Biochemist: The target is the hemerythrin-like domain-containing protein from Texcoconibacillus texcoconensis: MMQEQPSCFSAFAEPPTTYCTALRQLLDEHPLLREQMEAFQRTSLDVKKDIEEGRDGKTNMVRLHEQLQSFVTDIDPHSEREEGVLFPMMANYIGREGGPIAVMEYEHDQAKRHLALFFEEVEQKSIAELPKEAILKLANYANVVYTTLTDHFAKEEQILFPMAEKMLTDEEKESLQQKIAEIV

The starting binder is a nanobody, numbered sequentially along its chain: EVQLVESGGGLVQPGGSLRLSCAASGRISDFSEMGWYRQAPGKGRELVAGILVSFDFTGYADSVKGRFTISRDNAKNTLYLQMNSLRPEDTAVYYCAFRQNRSVTTSGELYRYWGQGTLVTVSS

Structure prediction before any mutation:
Amino acid sequence: MMQEQPSCFSAFAEPPTTYCTALRQLLDEHPLLREQMEAFQRTSLDVKKDIEEGRDGKTNMVRLHEQLQSFVTDIDPHSEREEGVLFPMMANYIGREGGPIAVMEYEHDQAKRHLALFFEEVEQKSIAELPKEAILKLANYANVVYTTLTDHFAKEEQILFPMAEKMLTDEEKESLQQKIAEIV
Amino acid sequence: EVQLVESGGGLVQPGGSLRLSCAASGRISDFSEMGWYRQAPGKGRELVAGILVSFDFTGYADSVKGRFTISRDNAKNTLYLQMNSLRPEDTAVYYCAFRQNRSVTTSGELYRYWGQGTLVTVSS
Repeated sequence: MMQEQPSCFSAFAEPPTTYCTALRQLLDEHPLLREQMEAFQRTSLDVKKDIEEGRDGKTNMVRLHEQLQSFVTDIDPHSEREEGVLFPMMANYIGREGGPIAVMEYEHDQAKRHLALFFEEVEQKSIAELPKEAILKLANYANVVYTTLTDHFAKEEQILFPMAEKMLTDEEKESLQQKIAEIV
Repeated sequence: EVQLVESGGGLVQPGGSLRLSCAASGRISDFSEMGWYRQAPGKGRELVAGILVSFDFTGYADSVKGRFTISRDNAKNTLYLQMNSLRPEDTAVYYCAFRQNRSVTTSGELYRYWGQGTLVTVSS
């Protein structure tokens, strides 16, 4: 049994070498998502380069749009497993305001907002009709998603998931596993 | 590779104050965690106060809350521990420690660097 009053000091302990099934699943979802993030970040830079060199950037913007559509399909259930299950469980131990959970939730909101801005713009007009300024703005939204989520994943891998492994009880780990399995 | 040098320990009467410093040879903003630990005679080393750099978040052992304050100065590459209202049970060797996590391309090896320690004695 963990201590009666949970403490943020578990974050300073040595990280575990093994993880429960649920946390291992969340960790193992990162490599594919990271590959997708690297790909759309490269495409966003290609769009910026196109504009700098006098091209319109629209072929690469179509590719970027397709990459982000695929990414949302994969990142949304991952984010929901964290927001809907993991983060609330951890917040019972370390609080939801003014600490690690607040930072994690803010970063999810930032990524979601910039994805929403991207898709709203592209859905209102076809890419073929967008001016260069809009194309650059869209590429920048993708870059913000990239920087936010790569930093976010690093915090989870290095601090948050080790912390969760140390603080959650076996019963909570089983509940986490069951609940995240229902999110597809 | 990183050297840590503690200073500021000494003999103080109960109720007194000391400020510990930990000077680092590298950039302290490059570390994911910084902390002060102590080891009293015959006891294990325990965390006293720590900073999670990525979250800009601090934590304290219950025994020192309200009396000790951890802080850092990135420009001077220095970590501090302000110790007020000192008690005899605070007598210990105090160590600073910095932790840097692995790069993305390697396994999760933890790199923690320790200072040599500075003795704090609280005695009437």

Structural biologist: Every structure and outcome here is a computed prediction, with no experimental confirmation.

Biochemist: Were the binder to carry E33K and L110T, how would it fare relative to the starting design?

Structural biologist: Likely on par, so the start remains the incumbent. In CDR1, E33 rests against target F12. Lysine keeps that contact, adds target A11 and I159, and hydrogen-bonds to the A11 backbone, while binder R99 moves a backbone bond from A11 to F12. In CDR3, threonine nearly loses leucine's contact with target P15. The gains and losses may cancel.

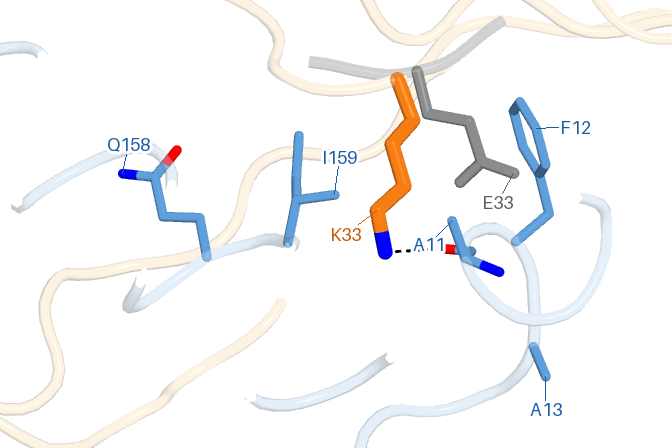
E33K near target A11, F12 and I159, with the old side chain gray, the new one orange and target residues blue. The close-ups each come from a single predicted structure, whose polar contacts are dashed; the text goes by what most predictions agree on, which may be fewer bonds.

Biochemist: Is the variant with L52I and L110T a stronger or weaker binder than the incumbent?

Structural biologist: Neither; it is predicted to be about level and isn't kept. In CDR2, isoleucine retains leucine's contacts with target A11 and F12 and adds I159. This time T110 stays against target P15 and hydrogen-bonds to E14. The extra contacts bring no evident benefit.

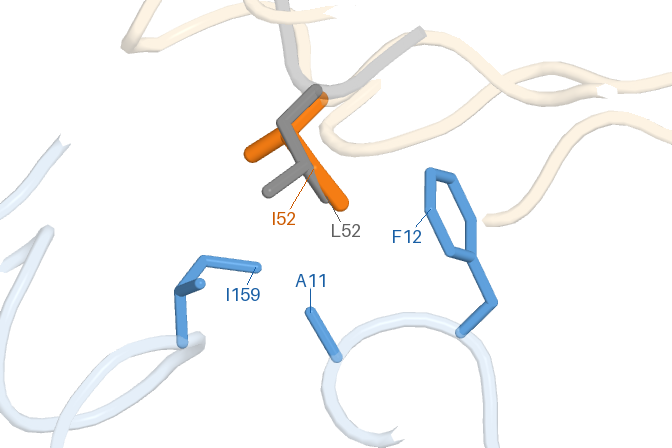
L52I beside target A11, F12 and I159.

Biochemist: I only have budget for variants that improve binding. Does G50P with F57H qualify?

Structural biologist: It doesn't; predicted binding goes down. In CDR2, G50 grazes target F12, while F57 lies against target C8, G99 and P100. The variant can't be placed reliably, so its contacts are unknown. Proline may strain the backbone, or the more polar histidine may suit that patch poorly.

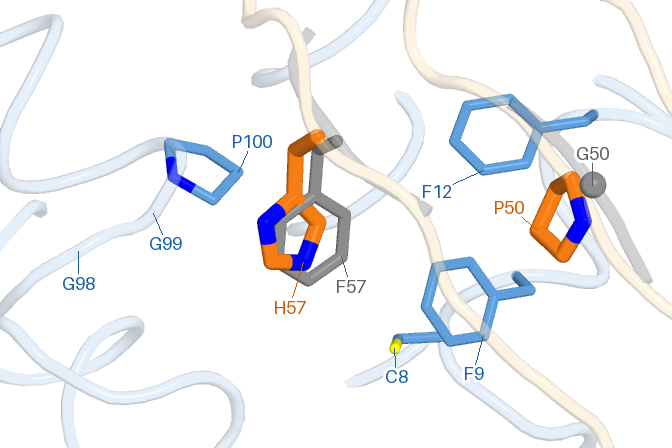
G50P and F57H near target C8, F12, G99 and P100.

Biochemist: How would F55L with N101R fare against the incumbent?

Structural biologist: Likely worse. Binder F55, in CDR2, nestles among target P100, V103, M104, K155 and I159, and N101, in CDR3, meets target Q158. No dependable arrangement emerges for the variant. Leucine may underfill that largely hydrophobic site, though the added arginine could also be responsible.

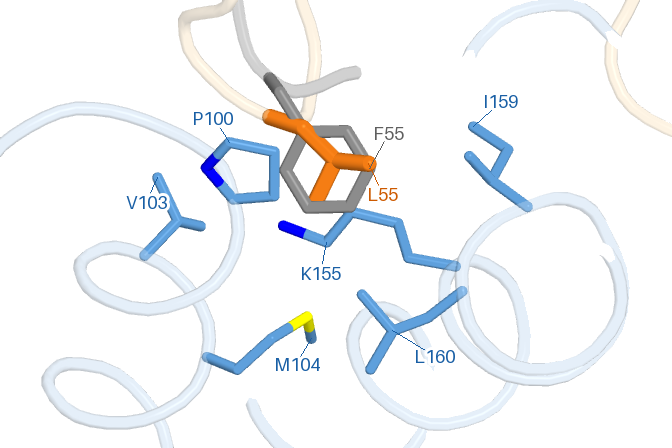
F55L among target P100, V103, M104, K155 and I159.

Biochemist: Does L110F with R112T make a stronger or weaker binder?

Structural biologist: Stronger, by prediction, and it becomes the incumbent. L110 touches only target P15, whereas phenylalanine also reaches Q158 and P162 on a helix. T112 keeps arginine's hydrogen bond to the target's F12 backbone but gives up the salt bridge to E14. The binder shifts, bringing its F31 against target A154, K155 and Q158 while losing some contacts around F9 to A13. The larger ring plausibly bridges loop and helix, but this trial can't separate the swaps.

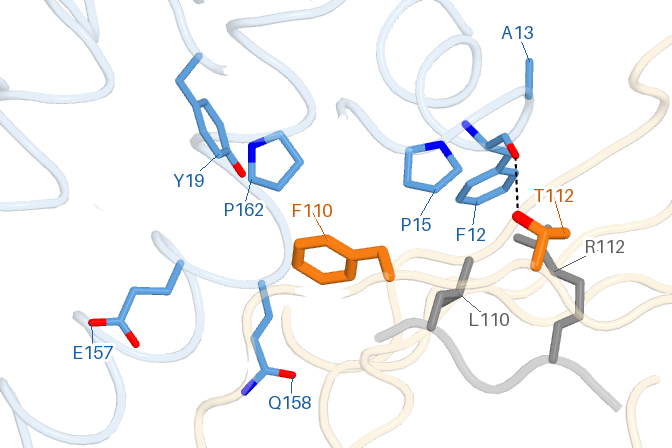
L110F and R112T with target F12, P15, Q158 and P162.

Biochemist: Does L52I with S54A earn a place in my budget?

Structural biologist: It doesn't; modelled binding is flat. L52 now touches target F9 and M163, and isoleucine trades M163 for I159. Nearby in CDR2, alanine sits against target K155 just as serine does, suggesting that the hydroxyl is dispensable.

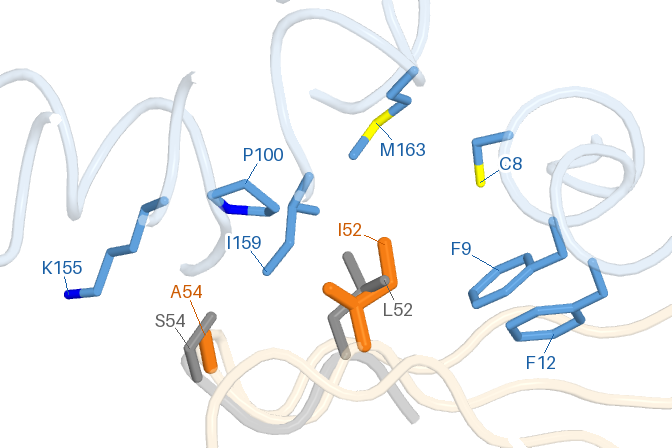
L52I and S54A near target F9, K155, I159 and M163.

Biochemist: Were the binder to carry F31Y, how would it compare?

Structural biologist: Likely better than the incumbent, and the swap carries forward. This CDR1 ring still lies against target A154, K155 and Q158, and its new hydroxyl hydrogen-bonds to D151. Adding a polar bond without sacrificing packing probably explains the gain. Elsewhere, binder T112 picks up target A11, and binder W114 meets target F12.

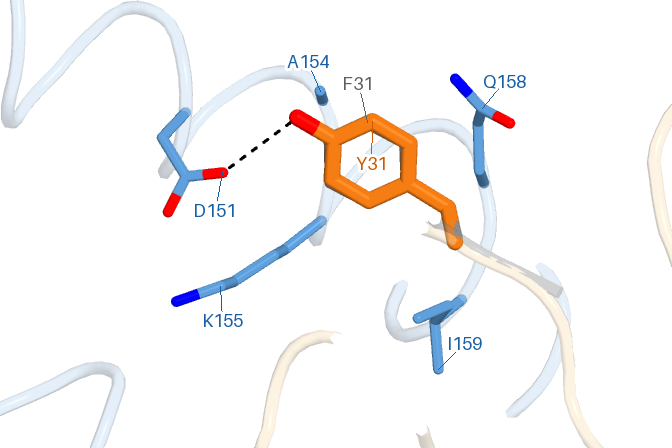
F31Y beside target D151, A154, K155 and Q158.

Biochemist: Is S54D with T58S stronger or weaker?

Structural biologist: Far weaker in the prediction. Aspartate might seem a natural partner for target K155, but it merely rests against it, as serine does, without a salt bridge. Binder position 58 goes from brushing target Q5 to brushing M2. The binder shifts, and its E33 and R99 lose hydrogen bonds to target S10 while gaining contacts around F12. A poorly compensated charge may be costly, though neither swap is isolated.

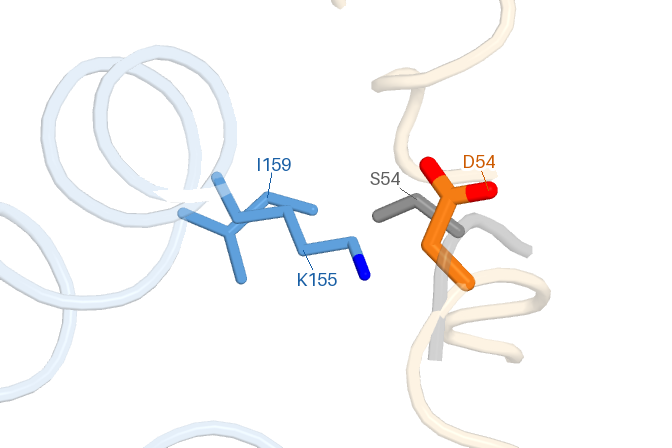
S54D next to target K155 and I159.

Biochemist: Does F57Y qualify as an improvement?

Structural biologist: It doesn't; computed binding falls sharply. Tyrosine keeps phenylalanine's contacts with target C8, F9, G99 and P100, exchanging Q5 for G98. Across the interface, however, binder Y31 loses its bond to target D151 and its packing against A154 and K155. Accommodating the hydroxyl may disturb the wider fit; the local contacts alone don't explain such a drop.

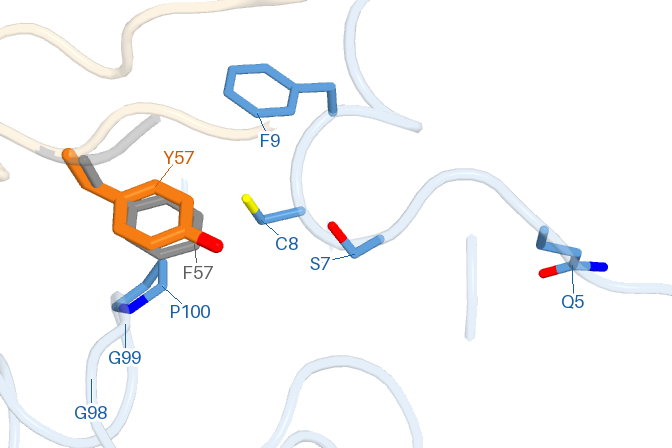
F57Y against target C8, F9, G98, G99 and P100.

Biochemist: How would the binder fare with F57V and A97P?

Structural biologist: Likely far worse. F57 spans target Q5, C8, F9, G99 and P100, while valine reaches only P100. At the base of CDR3, proline loses alanine's faint touch on target A11. The binder shifts and loses hydrogen bonds to target S10. Valine seems too small for this surface, and proline may distort the binder too.

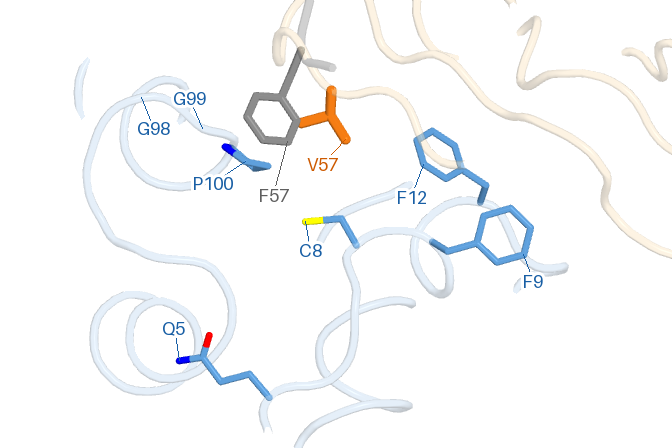
F57V near target Q5, C8, F9, G99 and P100.

Biochemist: Stronger or weaker with Y31H and F55M?

Structural biologist: Predicted to be much weaker, with no trustworthy placement on the target. Histidine may fall short of target D151, which Y31 bonds to, and flexible methionine may replace the F55 ring poorly among target P100, V103, M104 and I159. Either could account for the loss.

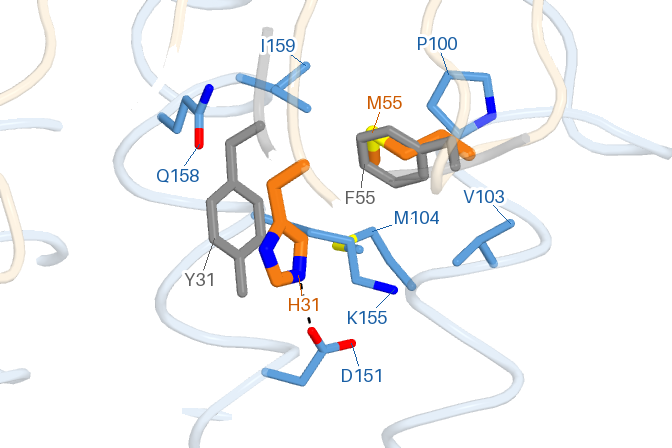
Y31H and F55M with target P100, V103, M104, D151 and K155.

Biochemist: Would F55Q with A97F qualify for my budget?

Structural biologist: No; expected binding drops steeply, and the new contacts can't be assigned. Glutamine would put a polar amide into the mostly hydrophobic site that holds binder F55. Meanwhile, phenylalanine adds considerable bulk where binder A97 only skims target A11, so crowding is also possible.

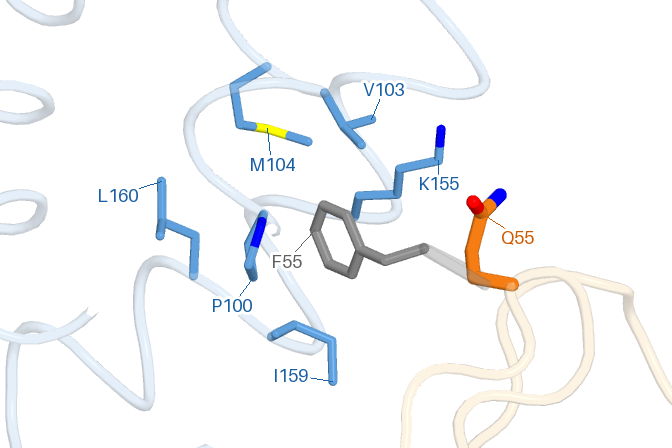
F55Q among target P100, V103, M104 and I159.

Biochemist: How would N101Q do relative to the incumbent?

Structural biologist: Likely on par, so N101 stays. Asparagine hardly reaches target Q158 in the incumbent, and the longer glutamine settles against it. Closer contact between these polar side chains apparently adds little.

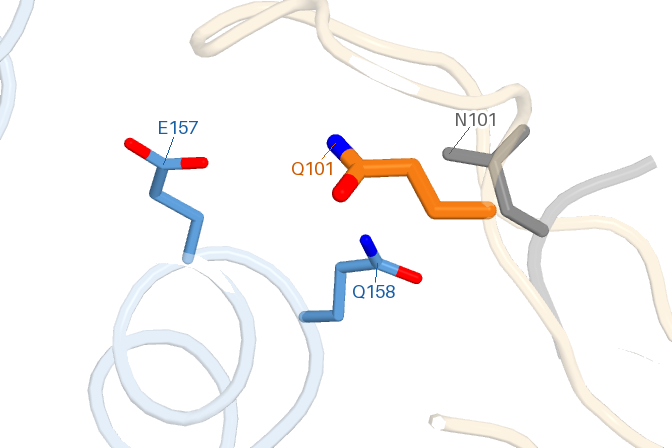
N101Q beside target E157 and Q158.

Biochemist: Is the variant with G59F and R99L stronger or weaker?

Structural biologist: Far weaker, as modelled, and its position on the target is uncertain. In the incumbent, G59 in CDR2 lightly touches target Q5 and F9, while R99 in CDR3 hydrogen-bonds to target S10 and leans on P15. Leucine's side chain can't form that bond, and a ring may not fit where glycine sits. The trial doesn't distinguish these explanations.

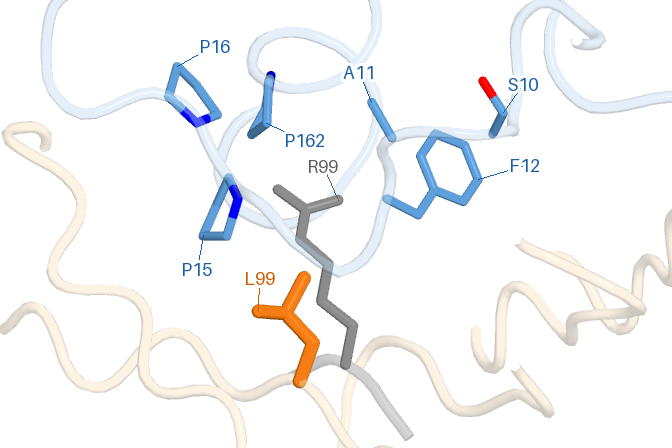
R99L near target S10, A11, F12 and P15.

Biochemist: On the same budget, does E33M with S54A qualify?

Structural biologist: It qualifies; predicted binding rises greatly, making this the incumbent. E33 touches target F9 and hydrogen-bonds to the S10 and A11 backbone. Methionine gives up those bonds and lies against both F9 and F12, while A54 keeps serine's contact with target K155. Binder L47, L52 and F55 gain target F12, M163 and L160, respectively, although binder R99 loses its bond to S10. A flexible nonpolar chain plausibly suits the two aromatic rings. The earlier tie involving S54A hints that methionine matters more, but neither swap appears alone, so the gain belongs to the pair.

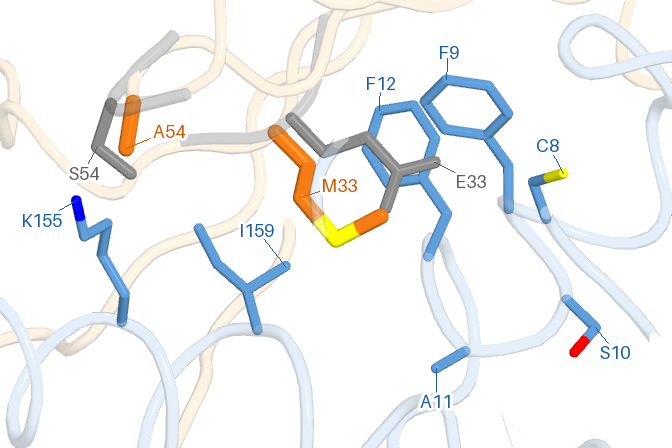
E33M and S54A with target F9, S10, A11, F12 and K155.

Biochemist: Were the binder to carry Y31I and F55R, how would it fare?

Structural biologist: Likely far worse, with no credible bound arrangement. Isoleucine can't reproduce Y31's hydrogen bond to target D151. Arginine would bring positive charge into F55's hydrophobic surroundings, next to target K155. Both are plausible liabilities.

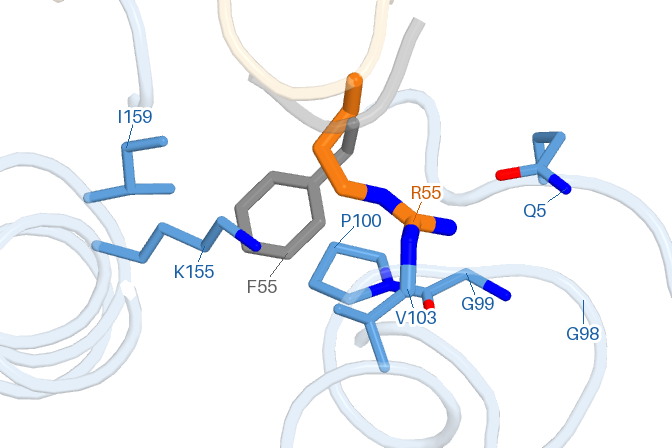
F55R near target P100, V103, K155 and I159.

Biochemist: Is T106S with F110W stronger or weaker than the incumbent?

Structural biologist: Weaker, by prediction. In CDR3, serine keeps threonine's hydrogen bond to target E157 but touches Q158 instead of A154. Tryptophan retains only target Q158, losing phenylalanine's contacts with P15 and P162. Binder Y37 and A97 also let go of target F12. The bigger ring may fit poorly between the prolines, though T106S could contribute.

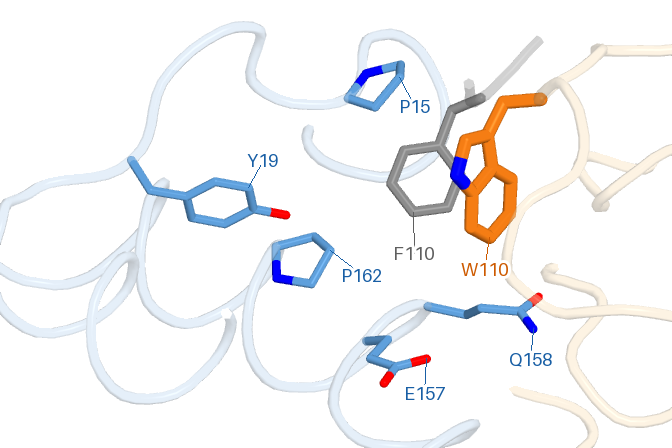
F110W beside target P15, Q158 and P162.

Biochemist: Which design comes out best overall?

Structural biologist: The one carrying F31Y, E33M, S54A, L110F and R112T. It is predicted to bind far better than the start, with a confidently modelled interface: EVQLVESGGGLVQPGGSLRLSCAASGRISDYSMMGWYRQAPGKGRELVAGILVAFDFTGYADSVKGRFTISRDNAKNTLYLQMNSLRPEDTAVYYCAFRQNRSVTTSGEFYTYWGQGTLVTVSS

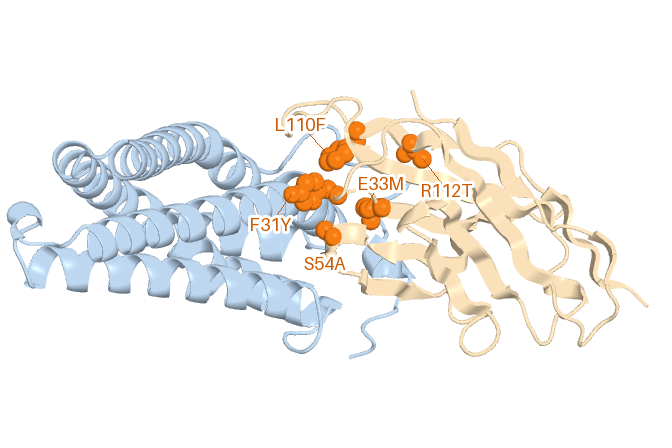
The final complex, with the target pale blue, the binder pale orange and side chains that differ from the start as orange spheres.

Biochemist: So what does this target want from a binder?

Structural biologist: The predictions favor well-fitted aromatic rings. Binder F55 occupies the hydrophobic site around target V103, M104 and I159, binder F57 covers target G99 and P100, and binder F110 spans target P15, Q158 and P162. Tyrosine at binder position 31, the only gain traced to a single swap, lies along a target helix and bonds to D151.

They also favor nonpolar side chains around target F9 and F12, supplied by binder M33, L47 and L52, and a small, neutral residue at position 54. Polar binder residues complete the interface: R99 and T112 bond to the target's backbone, T106 to E157 and N101 to Q158.

They argue against replacing binder F55 or F57, even with tyrosine at 57. Variants with aspartate at 54, tryptophan at 110, leucine at 99, histidine or isoleucine at 31, proline at 50 or 97, or phenylalanine at 59 or 97 also fare worse, though each of those warnings comes from paired swaps.